Notes on a Minibinder for an XisI Protein-Like Protein

The target in these notes is an XisI protein-like protein from Oscillatoriaceae, and the sequence shown may be a single domain of it. The binder is a minibinder of 94 residues. Structures and outcomes alike were computed: a model's judgement of the predicted interface, not a laboratory assay, decided how each candidate compared, and whether any of these designs really binds is unknown.

Target sequence: MDKLERYRQCICKFLAEQSVGENNEPDMECQLIFDGEHVRVASPLENHYQLLDIGWQGLKRVYNCFIHLDIKDNKIWIQRNLTEVNIAQELVNRGIPPEDIVLGLHPPYKRPYTGYGVPSATVLSHSSQRSV

Starting binder sequence: GLLEEYQSLKRQVRYDPKMLRRIASELLRNIQLEAIPLKDPDLDPTHRAQNLKDYEDNIAARDATLQEQKEAPGRNARELAAQEARMRRAGVPP

Backbone model:
């Protein structure tokens, strides 16, 4: 099994565990949404994984993505984490090297200080194209 | 940026104390992470200034989010009670 396939399986298992038993309100559900590895087009696809709370709390509409992970540039990107779980450490505990985890929710200049990875391509291409 | 994202999300969930608590927890993690680069003498001055601004802005945003999280239940209870009173005056069962 290649590296990225192992990462996809790890992500799916982790997210399934985060969706169980967290929502006990009758008008709420937690949905895991991803573009599967079995659907490919001619252009490159970024794998996207999201957990969402969807429903109603009384009169209030709930539609909130609280975890968003990507597989991108051969690494796992943490794009959103609105939980108390340290997702990066959980992925490390599950066998993912820290250098293959990118804290996407922080600007590139902060990432070297985190102990996690940086994207190889961002140093050359994306840094020069980033706008403020 | 990151702060704009949290402000937008906070507006979407302003009456939801659970989600306001989650937003405050993420802001705290960002504050803790932002403190680390401020100690690095090799961080260039522009990034140091921006990091300090983000750090201070995230503290203010977390404090405001926690305050809203505390206030939302009382506001929600008052709004519900007012709606029930209006329905009783109109003869509509709750």
């Amino acid at each position: 099994m290649d590296k990225l396939e192992r990462y996809r399986q790890c992500i799916c298992k982790f997210l399934a565990e985060q969706s169980v038993g967290e929502n006990n309100e009758p008008d709420m559900e937690c949905q895991l949404i991803f573009d599967g590895e079995h659907v490919r087009v001619a252009s490159p696809l970024e794998n996207h994984y999201q957990l969402l709370d969807i429903g109603w709390q009384g009169l209030k509409r709930v539609y909130n993505c609280f975890i968003h992970l990507d597989i991108k540039d051969n690494k796992i990107w943490i794009q959103r984490n609105l939980t108390e779980v340290n997702i990066a450490q959980e992925l490390v505990n599950r066998g993912i090297p820290p250098e293959d985890i990118v804290l996407g929710l922080h600007p590139p200049y902060k990432r070297p200080y985190t102990g996690y990875g940086v994207p190889s391509a961002t140093v050359l291409s994306h840094s020069s194209q980033r706008s403020v | 940026g990151l702060l704009e994202e949290y402000q937008s999300l906070k507006r979407q969930v302003r009456y939801d104390p659970k989600m306001l608590r989650r937003i405050a927890s993420e802001l705290l993690r960002n504050i803790q992470l932002e403190a680390i680069p401020l100690k690095d003498p090799d961080l260039d001055p522009t990034h140091r200034a921006q990091n300090l601004k983000d750090y201070e802005d995230n503290i203010a945003a977390r404090d405001a989010t926690l305050q809203e999280q505390k206030e939302a239940p009382g506001r929600n209870a008052r709004e519900l009670a007012a709606q029930e009173a209006r329905m009783r005056r109109a003869g509509v069962p709750p």

In its predicted pose, the starting design laid three helices and a connecting loop against the target. Helix 2 of the binder ran through the middle of the interface. Near its beginning, binder Arg22 formed a salt bridge with target Asp53 and packed on target Leu82, while the side chain of binder Arg29 hydrogen-bonded to the backbone of target Thr83. Further along, binder Asn30 and Leu33 met target His106, binder Glu34 paired with target Lys110, and binder Ile36 and Pro37 rested on target Tyr113. In the loop that follows, binder Asp40 and Leu43 also touched Tyr113. Helix 3 added binder His47 and Asn51 against target Tyr109, and binder Asp54 in a salt bridge with Lys110. Helix 1 contributed binder Leu2, Glu5, Tyr6 and Leu9, which lay on target Leu105, Arg80 and Leu82.

Each candidate below was built on the current lead, meaning the best design so far. A substitution was carried forward only if its candidate became the new lead.

Candidate 1. It was D40G that was evaluated, and the resulting binder was predicted to be a far looser binder of the target than the current lead. Binder Asp40 sits in the loop after helix 2, where it hydrogen-bonded to target Tyr113 and packed on its ring. With glycine there, the model could not place the binder with confidence, so no new contacts can be read. A likely reason is that glycine has no side chain with which to replace either interaction. The lead kept Asp40.

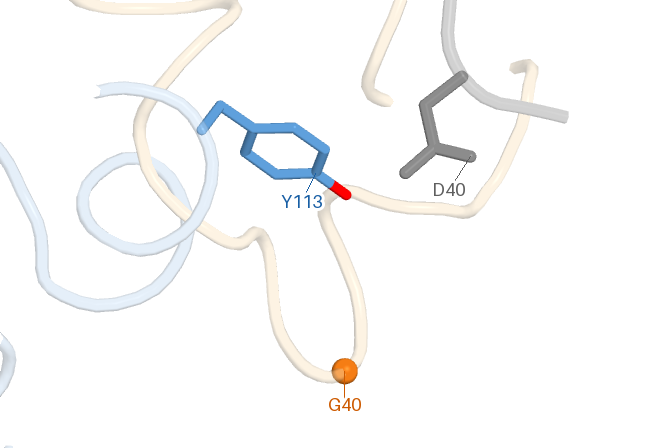
D40G laid onto the earlier design's pose, with the old side chain in gray, the new one in orange and target residue Tyr113 in blue. The close-ups each come from a single predicted structure, whose polar contacts are dashed; the text follows the consensus of the predictions, so the two can differ.

Candidate 2. Modeling suggested that, upon L33V, the binder lost a great deal of affinity for the target. Binder Leu33, in helix 2, packed on target His106 and Thr114, a nonpolar side chain covering part of an aromatic ring and a small neighbor. Valine is also nonpolar but shorter, and the prediction no longer settled on a trustworthy pose. The smaller side chain may have filled this contact too poorly. Leu33 stayed in the lead.

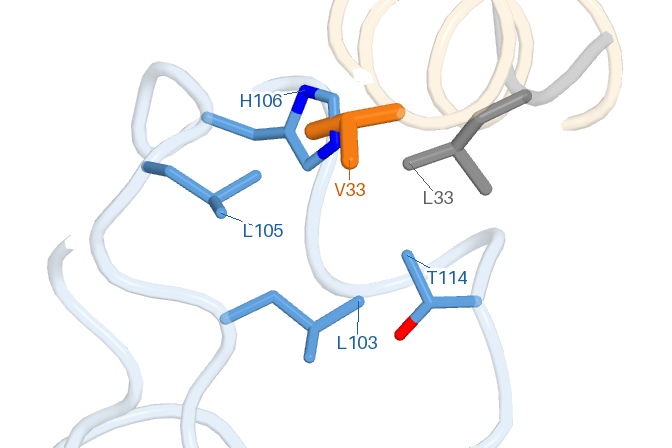
L33V laid onto the earlier design's pose, with target residues Leu103, Leu105, His106 and Thr114.

Candidate 3. The predicted affinity of the binder for the target following E26M, with the current lead as reference, was maintained. Binder Glu26, in helix 2, had only grazed target Asn81 and Leu105. Methionine packed on target Leu82, a reasonable match of two nonpolar side chains. Elsewhere, binder Lys18 gained a salt bridge with target Glu22, binder Ser25 came to pack on target Glu84, and the side chain of binder Arg29 hydrogen-bonded to the backbone of Glu84. Those additions brought no predicted advantage, and the contacts do not show why. The lead retained Glu26.

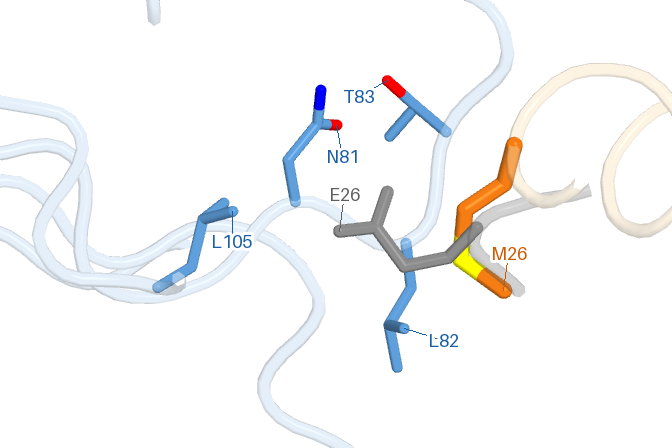
E26M, with target residues Asn81, Leu82, Thr83 and Leu105.

Candidate 4. Carrying N30F, the binder was, in relation to the current lead, predicted to be improved in binding. Binder Asn30, in helix 2, had hydrogen-bonded to target His106 and packed on it. Phenylalanine gave up the hydrogen bond but packed on both His106 and target Leu105. A large aromatic side chain probably suits this pairing of a ring and a nonpolar residue better than a small polar one. Around it, binder Ser25 now packed on target Glu84, Leu33 reached target Tyr113, and Asn51 packed on target Lys110, while binder Leu2 let go of Leu105. N30F was carried forward, and the design containing it became the current lead.

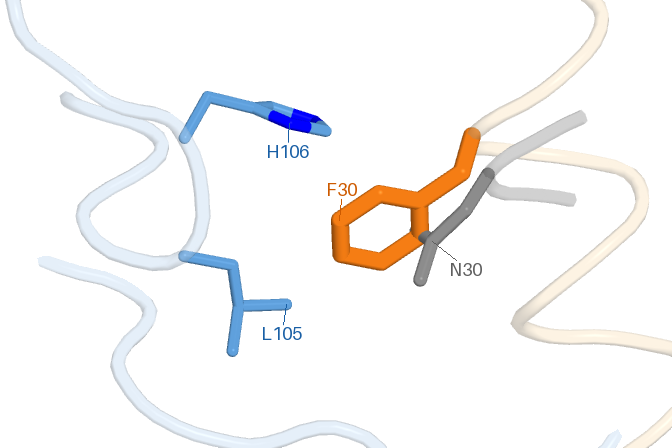
N30F, with target residues Leu105 and His106.

Candidate 5. Once D42E was introduced, the binder became, by prediction, a much weaker binder. Binder Asp42 belongs to the loop between helices 2 and 3 and made no steady contact with the target. Glutamate keeps the negative charge and is longer by one carbon, yet the model lost confidence in the pose altogether. The contacts do not explain so large a drop. The lead went on with Asp42.

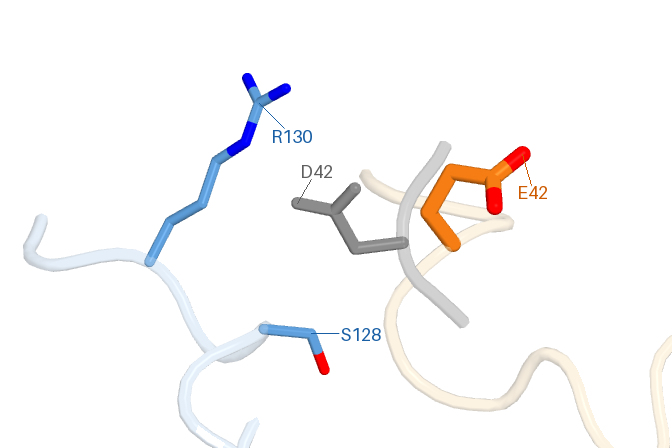
D42E laid onto the earlier design's pose, with target residues Ser128 and Arg130.

Candidate 6. For D16E, set against the current lead, the computed verdict on binding was far worse. Binder Asp16, in the loop between helices 1 and 2, had made only marginal contact with target Gln57, and Glu16 made no steady contact at all. The whole binder moved in the prediction. Binder Leu9 came off target Leu82, Tyr15 off Lys60, and Arg22 off Thr83, while binder Asp44 newly packed on target Tyr113 and Asp54 hydrogen-bonded to Tyr109. Since charge was conserved, the added length of glutamate is the plainest suspect, though this is only an inference. Asp16 remained in the lead.

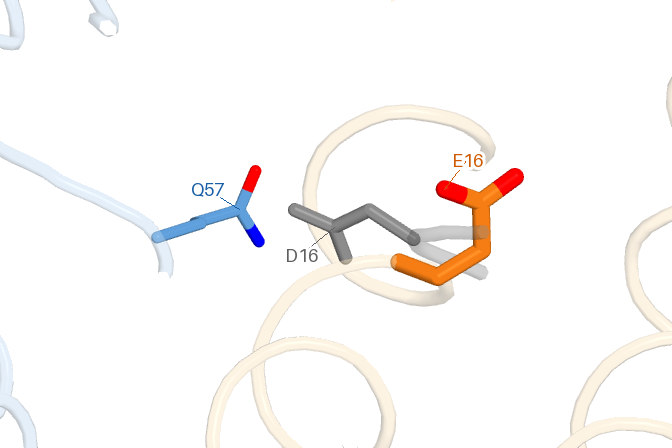
D16E, with target residue Gln57.

Candidate 7. It was E34D that was evaluated, and the resulting binder was predicted to be about as tight a binder of the target as the current lead. Binder Glu34, in helix 2, packed on target Lys110 and formed a salt bridge with it. Aspartate, shorter but equally negative, kept the salt bridge and lost the packing. Binder Tyr15 also lost target Lys60, and Asn51 lost its packing on Lys110. Preserving the opposite charge across from lysine may have been enough to hold the prediction level. With no gain, Glu34 was retained.

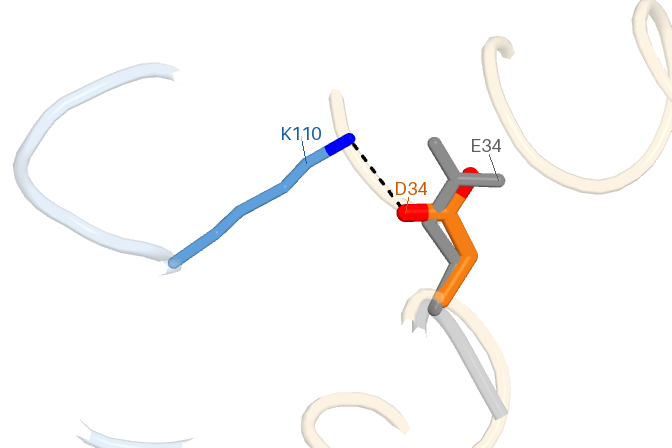
E34D, with target residue Lys110.

Candidate 8. Modeling suggested that, upon L9I, the binder retained its affinity for the target. Binder Leu9, in helix 1, packed on target Leu82. Isoleucine has the same number of carbons and is just as nonpolar, but its branch sits nearer the backbone, and here it made only slight contact with Leu82 and target Arg80. The weaker contact carried no predicted penalty, which hints that this part of helix 1 contributes little. Leu9 stayed.

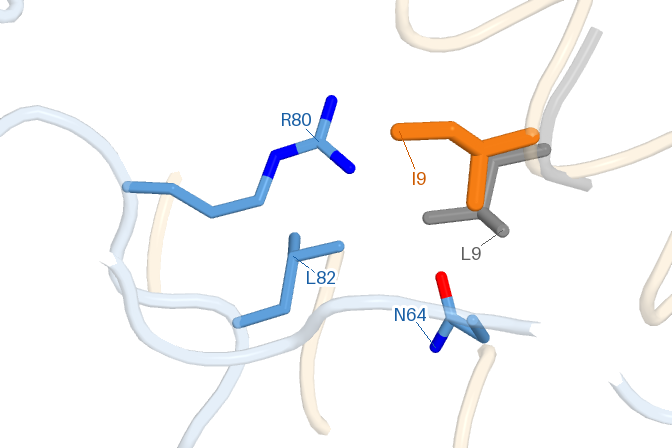
L9I, with target residues Asn64, Arg80 and Leu82.

Candidate 9. The predicted affinity of the binder for the target following R29K, with the current lead as reference, decreased sharply. The side chain of binder Arg29, in helix 2, hydrogen-bonded to the backbone of target Asn81 and Thr83. Lysine is also positively charged, but no confident placement of the binder was obtained with it. Lysine's side chain has a single nitrogen where arginine's has three, so it may not satisfy the same pair of backbone partners. The lead held on to Arg29.

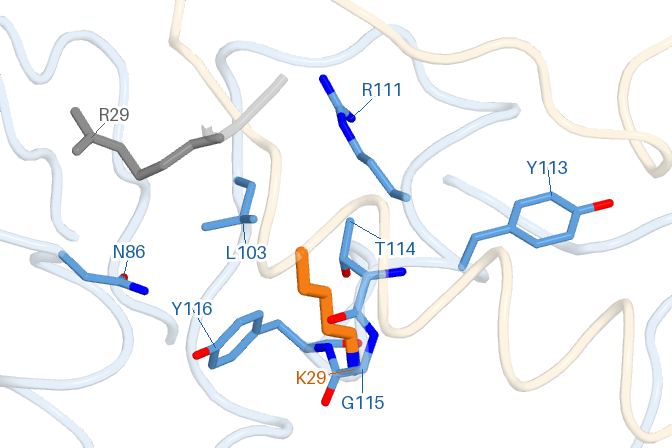
R29K laid onto the earlier design's pose, with target residues Asn86, Leu103, Arg111, Tyr113, Thr114, Gly115 and Tyr116.

Candidate 10. Carrying P37I, the binder was, in relation to the current lead, predicted to be improved in binding. Binder Pro37, near the end of helix 2, packed on target Tyr113. Isoleucine kept that contact and added packing on target Lys110, whose long carbon chain can lie against a nonpolar side chain. Two contacts disappeared elsewhere: binder Tyr15 on target Lys60 and binder Ile36 on Tyr113. The broader nonpolar contact at position 37 may have outweighed them. P37I was carried forward, so the current lead now held N30F/P37I.

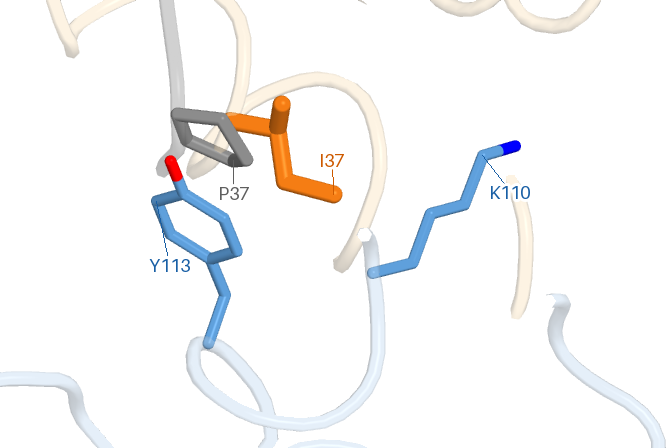
P37I, with target residues Lys110 and Tyr113.

Candidate 11. Once R22D was introduced, the binder became, by prediction, a weaker binder. Binder Arg22, in helix 2, formed salt bridges with target Glu22 and Asp53 and packed on target Leu82 and Thr83. Aspartate kept the packing, and its side chain hydrogen-bonded to the backbone of target Glu84, but both salt bridges were gone and a negative charge now stood close to that of Glu84. Reversing the charge beside an acidic patch probably accounts for the loss. Arg22 was kept.

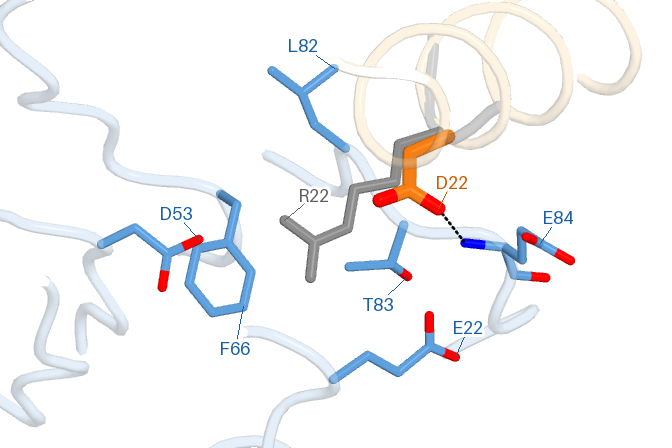
R22D, with target residues Glu22, Asp53, Phe66, Leu82, Thr83 and Glu84.

Candidate 12. For D63N, set against the current lead, the computed verdict on binding was far worse. Binder Asp63 lies in helix 3 and had no steady contact with the target, either before or after the change. Even so, the predicted pose shifted. Binder Arg22 lost its salt bridge with target Glu22, the side chain of Arg29 lost the backbone of Asn81, and the backbone of Asn51 lost its hydrogen bond to Tyr109. These losses fit the outcome, but nothing in the contacts shows how a distant substitution caused them. The lead retained Asp63.

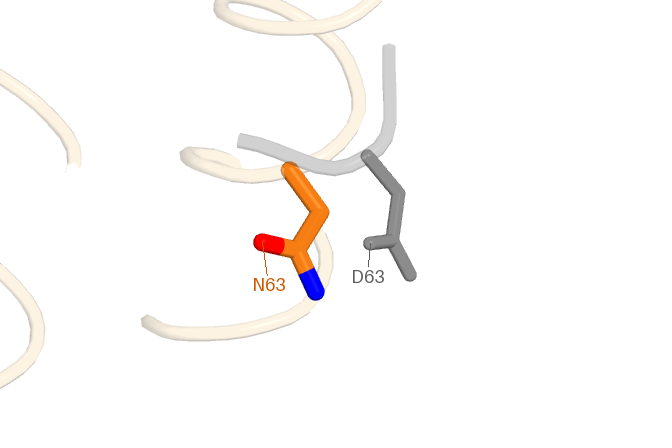
D63N, with the old binder laid onto the new pose and no target residue close enough to be drawn.

Candidate 13. It was S25G that was evaluated, and the resulting binder was predicted to be a looser binder of the target than the current lead. Binder Ser25, in helix 2, packed on target Glu84. Glycine made no steady contact there. Removing even a small side chain seems to have cost something, perhaps simply through the lost packing. Ser25 stayed.

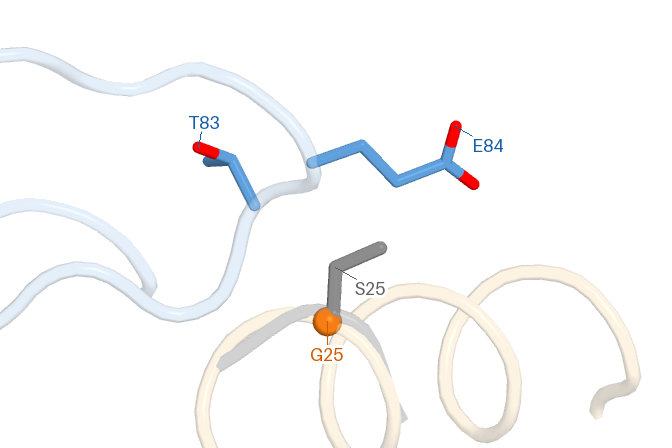
S25G, with target residues Thr83 and Glu84.

Candidate 14. Modeling suggested that, upon L33Q, the binder lost a great deal of affinity for the target. By this stage binder Leu33 packed on target His106, Tyr113 and Thr114. Glutamine, similar in length but polar, still packed on His106 and Thr114, and its side chain hydrogen-bonded to the backbone of Tyr113 instead of packing on that residue. The new hydrogen bond evidently did not compensate in the prediction, probably because a polar group suits this largely nonpolar contact poorly. Together with L33V, this suggests that the position needs both leucine's size and its nonpolar character. Leu33 was retained.

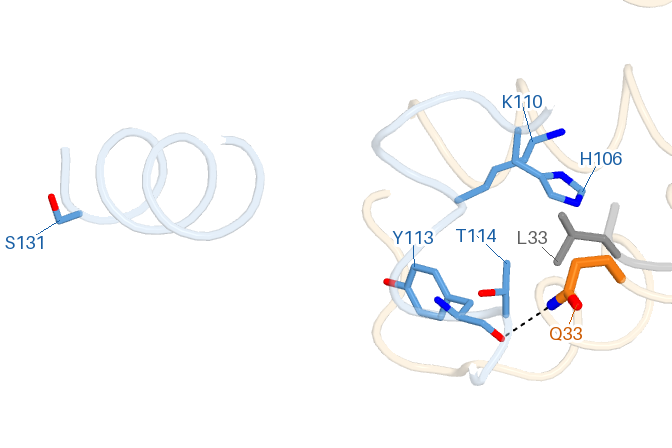
L33Q, with target residues His106, Lys110, Tyr113, Thr114 and Ser131.

Candidate 15. The predicted affinity of the binder for the target following D16N, with the current lead as reference, was maintained. Binder Asp16 touched target Gln57 only lightly, and so did Asn16. Asparagine is nearly the same size as aspartate but uncharged, so the negative charge appears dispensable here. That agrees with length, rather than charge, being the trouble with D16E. The lead kept Asp16.

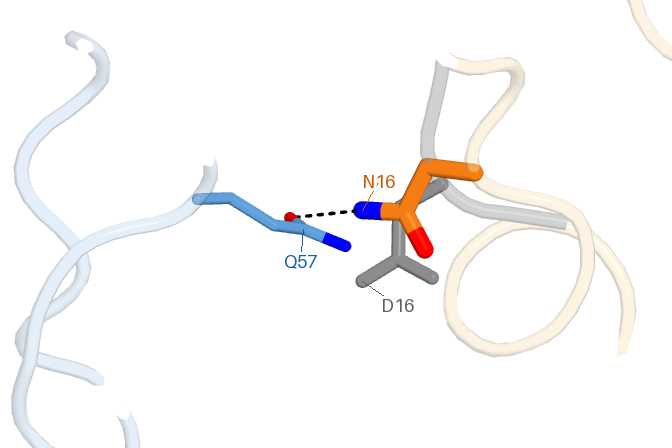
D16N, with target residue Gln57.

Candidate 16. Carrying L28K, the binder was, in relation to the current lead, predicted to be essentially unchanged in binding. Binder Leu28 lies in helix 2 but made no steady contact with the target, and neither did Lys28. Exchanging a nonpolar side chain for a charged one would be expected to matter in a buried contact, so the indifference is consistent with a residue outside the interface. Leu28 remained.

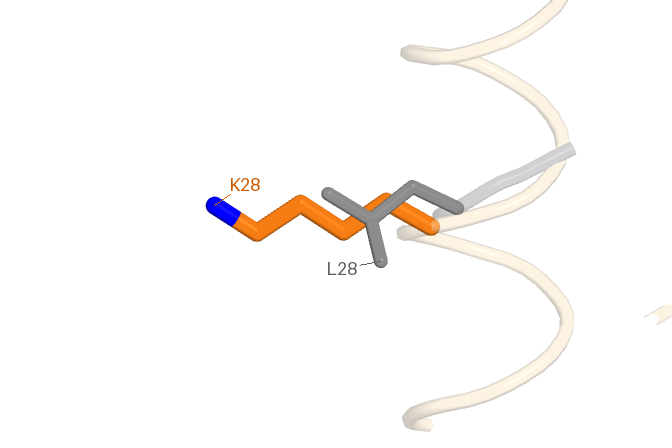
L28K, with no target residue close enough to be drawn.

Candidate 17. Once Q50Y was introduced, the binder became, by prediction, neither a tighter nor a weaker binder. Binder Gln50, in helix 3, brushed target Tyr109, and the much larger tyrosine did no more. Binder Arg22 lost its salt bridge with target Glu22, and Asn51 its packing on Lys110, without a visible cost. An aromatic side chain offers little if it does not settle against the ring nearby. Gln50 was kept.

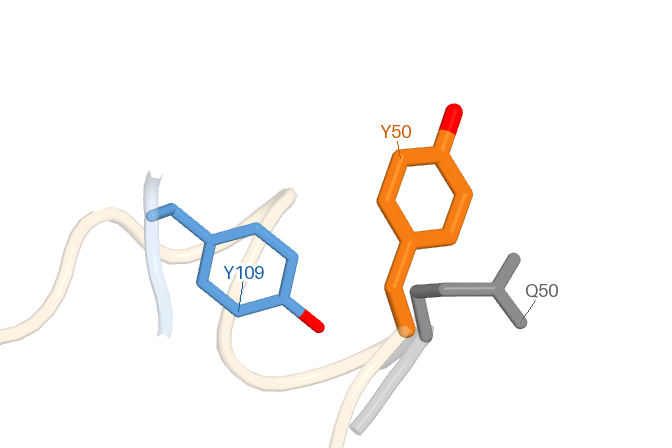
Q50Y, with target residue Tyr109.

The best design overall was therefore the one carrying N30F/P37I, predicted to be a far better binder than the starting design, with a confidently modelled interface.

Final binder sequence: GLLEEYQSLKRQVRYDPKMLRRIASELLRFIQLEAIILKDPDLDPTHRAQNLKDYEDNIAARDATLQEQKEAPGRNARELAAQEARMRRAGVPP

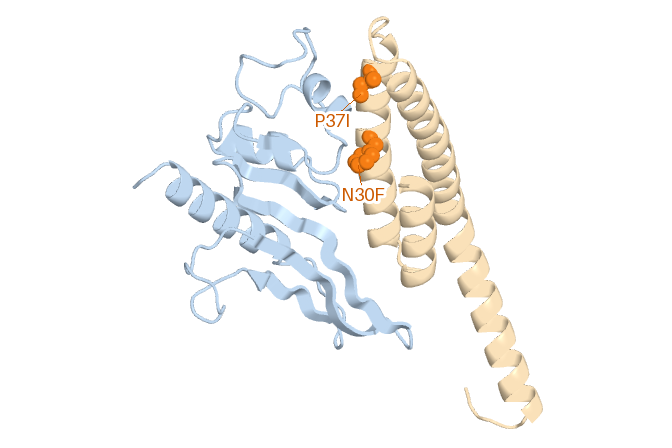
The whole final complex, with the target in pale blue, the binder in pale orange and the side chains that differ from the start as orange spheres.

What does this target want from a binder? The predictions favor a helix whose middle is nonpolar and whose flanks carry well-placed charges. At the center, binder position 30 favored a large aromatic side chain against target Leu105 and His106. Position 33 favored leucine against His106, Tyr113 and Thr114, and both a shorter nonpolar residue and a polar one were heavily penalized. Position 37 favored isoleucine over proline, in contact with Lys110 and Tyr113.

Around that center, charge should be matched to the target. Arginine at position 22 suits the acidic Glu22 and Asp53, and a negative residue there should be avoided. An acidic residue at position 34 suits Lys110, whether glutamate or aspartate. Arginine at position 29 reaches the backbone of Asn81 and Thr83, a task for which lysine was not an adequate substitute. Aspartate at position 40 serves Tyr113, and serine at position 25 lies against Glu84; glycine was unfavorable at both. The final model also pairs binder Lys18 with Glu22, Arg21 with Glu84, and Asp54 with Lys110, but no substitution tested those three.

Some positions were permissive: 9, 26, 28 and 50 each accepted the one change tried. Position 16 accepted asparagine but not the longer glutamate. Finally, Asp42 and Asp63 are best left alone, although neither steadily touches the target and the reason remains unknown. A residue without contacts is not always free to change.